A tryptophan sits on a helix at the target site, among nonpolar side chains flanked by arginines and followed by a loop. The target is an H-NS-like C-terminal domain-containing DNA-binding protein from Burkholderiaceae, possibly only one domain of it, and the binder is a helical minibinder of 94 residues.

Target sequence: MSLESERAAAIVWIRVQMARHGLTLADLQAAGCFAVVVPPPAPAPAPTRTYRDAEGRKWDGQGEMPAWLQWAVNAGQSAEHFRVG

Starting binder: SRERQMATLERNYEAHKKFLKRKLREMAEEEGFSEEEEEEIERRAVRGFRRRVRPLRRLVERNPDMPIEDINLMLLIILLKALDRLDRIRRRRQ

The two are predicted to dock like this:
């Protein structure tokens, strides 16, 4: 029996057992049984550093420099040219 | 990532354990189990559930790319087997 067939058989078994116990997926979801833990949010950006181009694209100075700003820097402009505030 | 998978496993394990305890309490109330009987059955059920989750935890630790869906599927199987065991205990008292 293939791995896919074993997975399918397990799912059928699960449905039968849930019916026998009077359970629904909604019951288990409400109990939090299938939650996905998200990573903590990124640290708040420093409030004094915002970069903006003429087209309104923004960057908060955190993480990887966006392509639009990287392009300007590669062309010889200073990132401070785009700084707002 | 391994951290996301492990955090999800631990959170969902606790939720499944709480769900199992709730179903056990409901059964105990319906069948009139004494407090001592309920506590002993709960202790054994929780121990068995934790024991069966231990290999899953190790599998997730060794497989950082394991899909969350597979983790949840395996937890559900373990829970359903634990509920079936409670149902057999209920039937023995009838």
């Amino acid at each position: 029996m293939s791995l896919e067939s074993e997975r399918a058989a397990a799912i059928v078994w699960i449905r039968v057992q849930m019916a026998r116990h009077g359970l629904t997926l909604a019951d288990l979801q409400a109990a939090g049984c299938f939650a996905v833990v998200v990573p903590p949010p990124a640290p708040a950006p420093a409030p004094t550093r915002t970069y903006r181009d003429a087209e309104g694209r923004k960057w908060d100075g955190q993480g990887e420099m966006p392509a639009w700003l990287q392009w300007a820097v590669n062309a010889g402009q200073s990132a401070e040219h785009f700084r707002v505030g | 990532s391994r951290e996301r998978q492990m955090a999800t496993l631990e959170r969902n394990y606790e939720a499944h354990k709480k769900f199992l305890k709730r179903k056990l309490r409901e059964m105990a109330e319906e069948e009139g189990f004494s407090e001592e009987e309920e506590e002993e059955i709960e202790r054994r059920a929780v121990r068995g559930f934790r024991r069966r989750v231990r290999p899953l935890r190790r599998l997730v630790e060794r497989n950082p790319d394991m899909p969350i869906e597979d983790i949840n599927l395996m937890l559900l199987i373990i829970l359903l087997k634990a509920l079936d065991r409670l149902d057999r205990i209920r039937r023995r008292r009838q």

All structures here are modelled, so every effect on binding is a prediction rather than a measurement. Each round makes swaps in the baseline, the best binder so far.

Q: Is F19K with D70E harmful or helpful?

A: Harmful, the prediction suggests. Binder F19 rests against target L23, L28 and A31, while binder D70 forms a salt bridge with target R7. The variant has no reliable pose. Putting lysine's charge into a nonpolar patch is a plausible cost, though neither swap is tested alone.

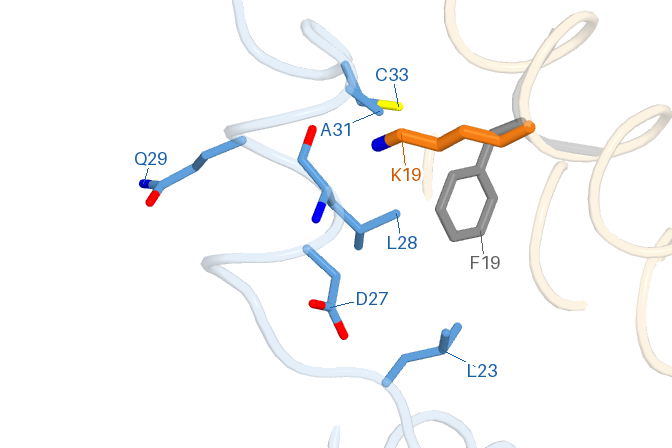
F19K overlaid on the earlier pose near target L23, L28 and A31, with the old side chain gray, the new one orange and target residues blue. Each close-up shows one of several predicted models, with close polar atoms joined by dashes; the description keeps to bonds found in a majority of the models.

Q: Is it true, as my colleague thinks, that A15Y with N72W binds more poorly than the baseline?

A: Yes, predicted binding is weaker. Binder A15 lies against target G32 and C33, and binder N72 against target F34. Two large rings may crowd this loop, but the variant cannot be placed with confidence.

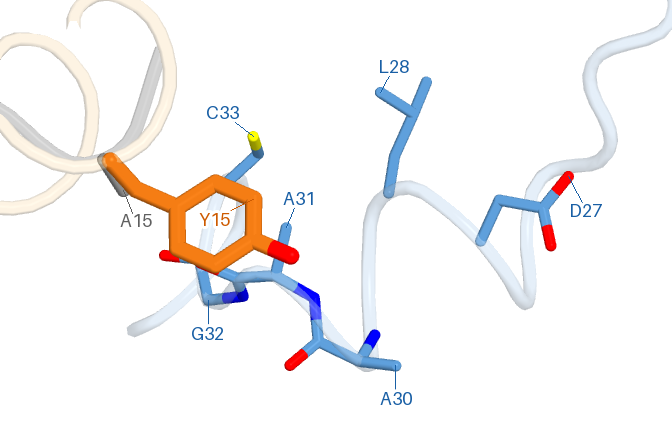
A15Y overlaid on the earlier pose beside target A31, G32 and C33.

Q: What impact does N72F with D87W have on binding strength?

A: Computed strength is about the same, so the baseline stays. Binder F72 extends its contact from target F34 to A35 and V36, while binder W87 only grazes target R20. Binder N12 shifts a backbone hydrogen bond from target C33 to F34 and loses some packing, so gains and losses may cancel.

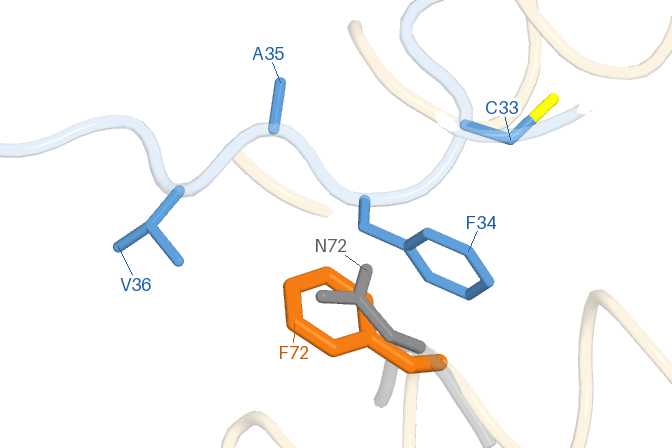
N72F beside target F34, A35 and V36.

Q: In which direction, if any, does A15F move binding?

A: Downward: predicted binding deteriorates. No dependable pose emerges, but the binder's alanine fits closely against target G32 and C33. Together with the tyrosine round, this suggests too little room for a ring.

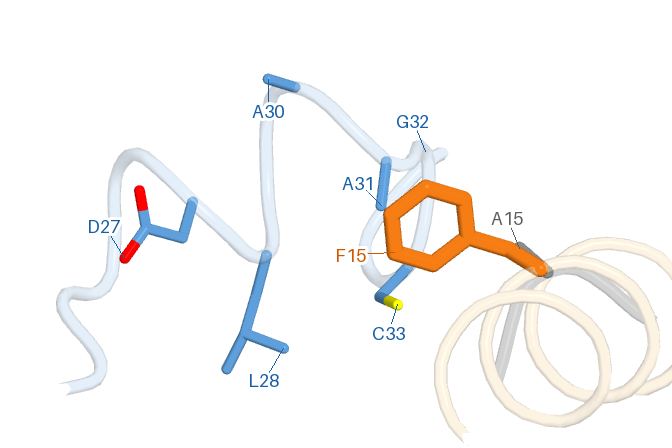
A15F overlaid on the earlier pose near target A31, G32 and C33.

Q: Is L83M with D84N harmful or helpful?

A: Helpful, by prediction, and both swaps enter the baseline. Binder M83 keeps leucine's contact with target H21. Binder position 84 trades a salt bridge with target R20 for hydrogen bonds to target Q17 and H21. A neutral amide may suit this polar edge, although methionine could also contribute.

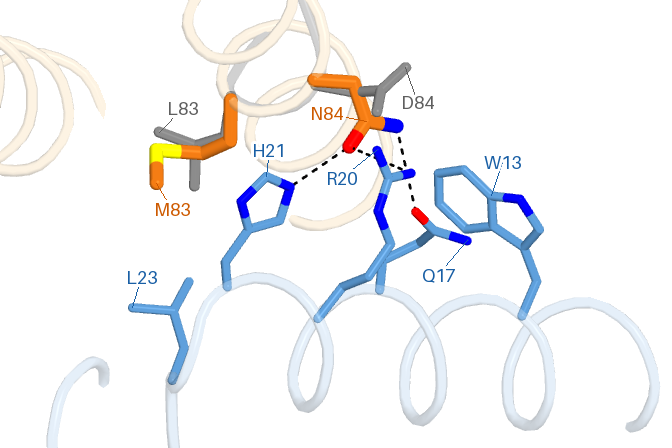
D84N and L83M near target Q17, R20 and H21.

Q: My colleague expects N12K with L76V to weaken binding. Do you agree?

A: Yes, modelled binding weakens. Binder N12 hydrogen-bonds to the target backbone at C33 and A35, and binder L76 touches target I14. Lysine may fail to reproduce the amide's bonds, and valine may fall short, but the variant's pose is too uncertain to tell.

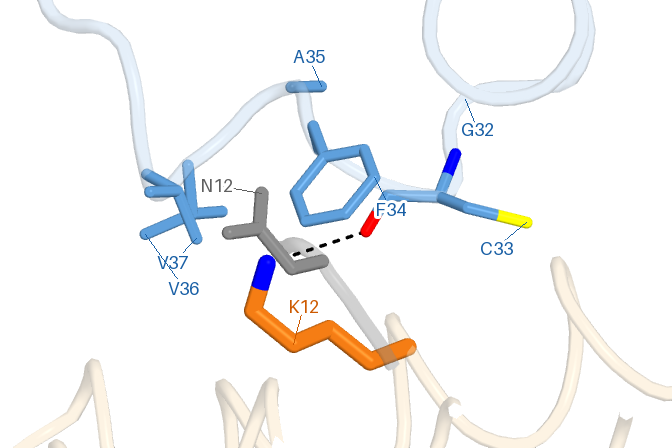
N12K beside target C33, F34 and A35.

Q: How do N12G, D70L and L80K together affect binding strength?

A: Predicted strength falls sharply, with no trustworthy pose. The swaps remove the amide that bonds to the target loop and the acid paired with target R7. They also put a charge where binder L80 nestles among target W13, I14, Q17 and M18. Any of these could be costly.

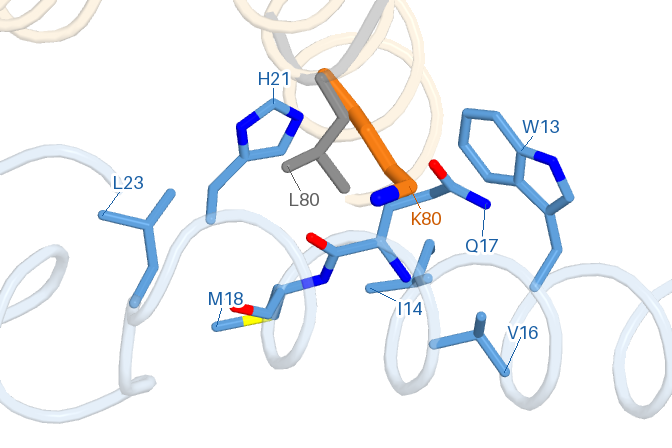
L80K overlaid on the earlier pose among target W13, I14, Q17 and M18.

Q: Which way does binding go with A7V and F19S?

A: Steeply downward, as computed. Binder A7 touches target V37, and binder F19 covers target L23, L28 and A31. Small, polar serine probably leaves that patch uncovered, though valine may also crowd the loop. The variant gives no credible pose to check.

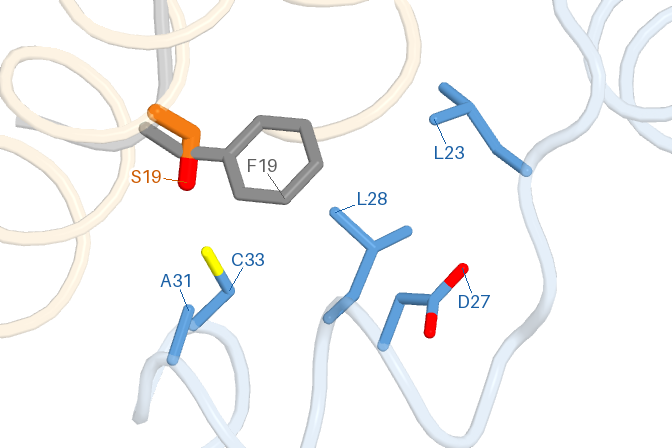
F19S overlaid on the earlier pose near target L23, L28 and A31.

Q: Is H16F with D70E harmful or helpful?

A: Helpful in the model, and both are carried forward. Binder H16 touches only target C33, whereas phenylalanine also reaches target F34. Binder E70 preserves the salt bridge with target R7. Added nonpolar packing is a likely benefit, but the longer acid may matter too.

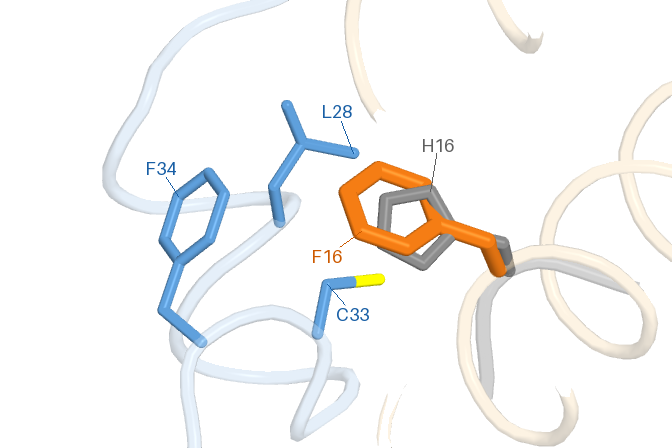
H16F near target L28, C33 and F34.

Q: Does N72Q bind more poorly than the baseline, as my colleague suspects?

A: No, it is predicted to bind more strongly and becomes the baseline. Binder Q72 still lies against target F34 and now hydrogen-bonds to its backbone. The extra methylene presumably brings the amide within reach.

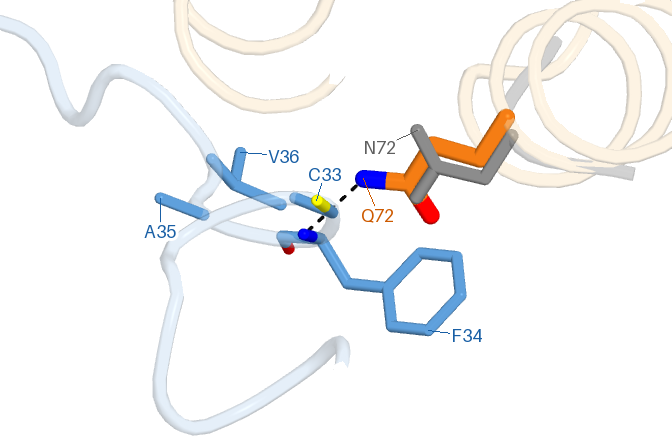
N72Q beside target F34 and A35.

Q: What does L73F do to binding strength?

A: Expected strength is essentially unaffected, and the swap is set aside. Binder L73 touches target I14, and the ring adds target A10 and I11. The contacts do not explain why wider packing brings no gain.

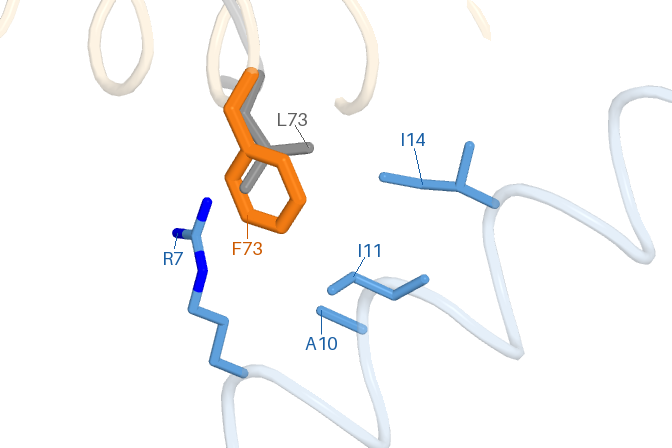
L73F near target A10, I11 and I14.

Q: For F16Y with K23Q, what is the direction of any change?

A: Downward: modelled binding deteriorates. Binder Y16 keeps target C33 but exchanges target F34 for L28. Binder position 23 loses its faint touch on target L23, and binder F19 loses contact with target D27. The hydroxyl may sit poorly in these nonpolar surroundings, though either swap could be responsible.

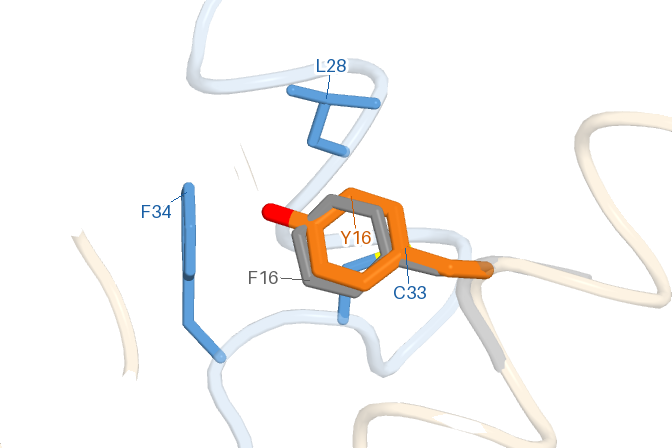
F16Y among target L28, C33 and F34.

Q: Are Q5K, M74R and L79F together harmful or helpful?

A: Helpful, as predicted here, and all three are kept. Binder L79 merely brushes target L28, whereas F79 settles against target L23 and L28. Binder F16 also gains contact with target L28. Binder positions 5 and 74 make no lasting contact before or after, which points toward the ring without isolating its effect.

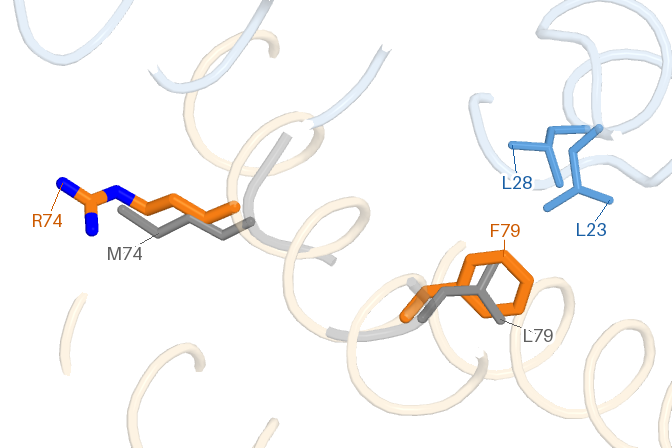
L79F and M74R, with target L23 and L28.

Q: My colleague thinks E37D weakens binding. What is your opinion?

A: Predicted binding is comparable, and the baseline stands. This position on the binder's second helix makes no stable target contact with either acid, so shortening it probably matters little.

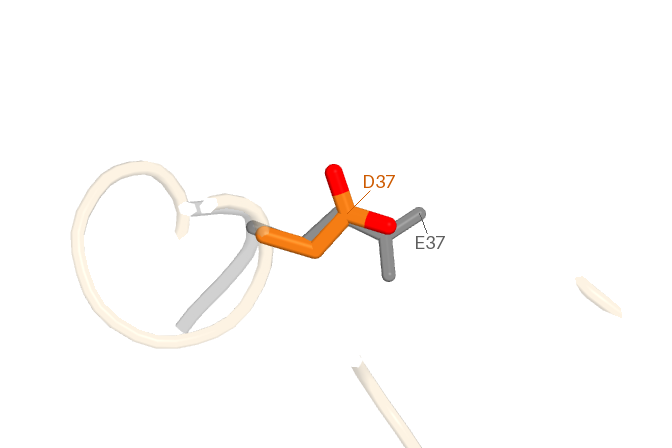
E37D, with no target residue near enough to draw.

Q: What is the impact of R11W with D87N?

A: Computed binding strength decreases. Binder R11 lies along target A35 and V37, but tryptophan retains only V37. Binder N87 just skims target R20 and H21, and binder N12 gains a bond to the backbone of target G32. Lost loop packing or lost negative charge near target R20 could outweigh that gain.

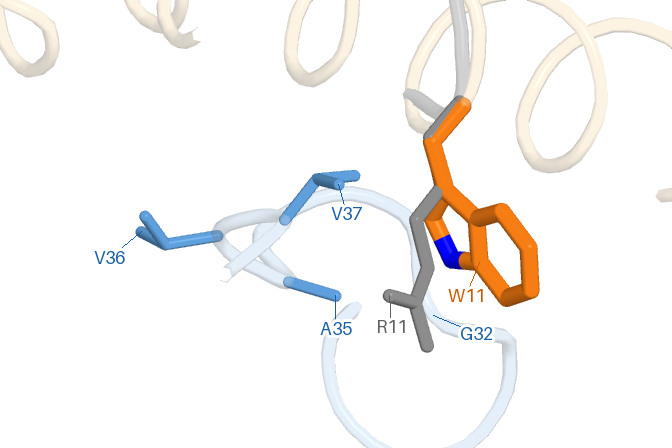
R11W near target A35, V36 and V37.

Q: In which direction does R4I with L73F take binding?

A: Upward: predicted binding improves, and both join the baseline. Binder position 4 moves from target V37 to P39. Binder F73 adds target A10 and I11 to leucine's contacts with target R7 and I14. Since L73F alone is neutral on an earlier baseline, isoleucine against proline may supply the benefit, or the swaps may work together.

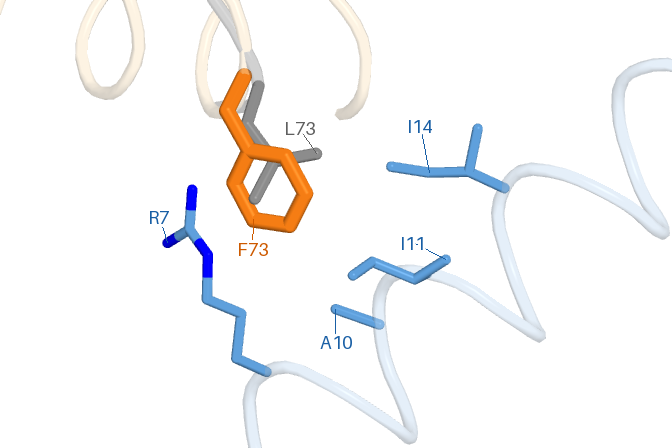
L73F beside target R7, A10, I11 and I14.

Q: Are N12L, F73W and F79V together harmful or helpful?

A: Very harmful, according to the prediction. Binder L12 touches target V36 but cannot make asparagine's hydrogen bonds. Binder W73 keeps target I14 and gains F34 while losing R7, A10 and I11, and binder V79 no longer holds any target contact. Binder I4, A7 and T8 also let go of the target loop, suggesting a broad disturbance that cannot be assigned to one swap.

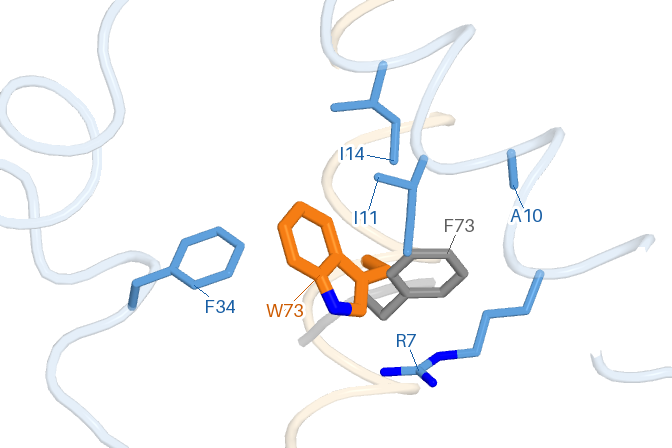
F73W near target A10, I11, I14 and F34.

The best design overall comes from the R4I and L73F round. It carries R4I, Q5K, H16F, D70E, N72Q, L73F, M74R, L79F, L83M and D84N, and is predicted to bind far better than the start, with a confidently modelled interface.

Final binder: SREIKMATLERNYEAFKKFLKRKLREMAEEEGFSEEEEEEIERRAVRGFRRRVRPLRRLVERNPDMPIEEIQFRLLIIFLKAMNRLDRIRRRRQ

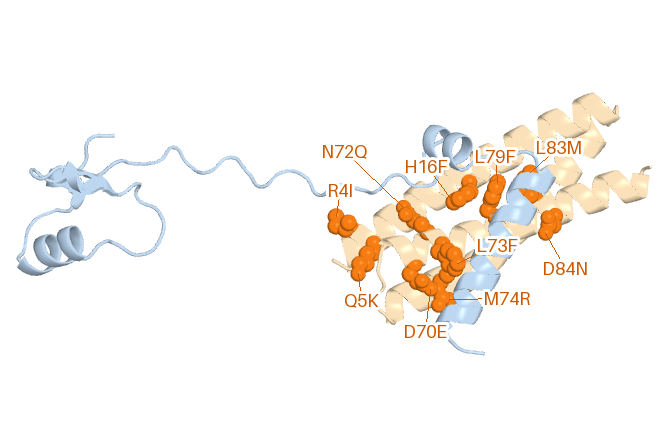
The whole final complex, with the target pale blue, the binder pale orange and side chains changed from the start as orange spheres.

The predictions favor a binder that pairs nonpolar packing with hydrogen bonds to the target loop's backbone. Binder T8, N12 and Q72 supply those bonds, while binder I4, A7, R11 and I68 lie along the loop and position 15 stays small. Phenylalanines at binder 16, 19 and 79 cover the patch around target L23, L28 and F34. Nonpolar residues at binder 73, 76, 77 and 80 meet the helix bearing target W13 and I14.

At the edges, the favored design has an acid at binder 70 for target R7, methionine at 83 for target H21, an amide at 84 for target Q17, R20 and H21, and an acid at 87 for target R20. The models argue against a ring at binder 15. With less certainty, because these swaps come in combinations, they also disfavor replacing binder N12, putting polar or charged side chains at 19 or 80, shrinking 76 or 79, and using tyrosine at 16 or tryptophan at 11.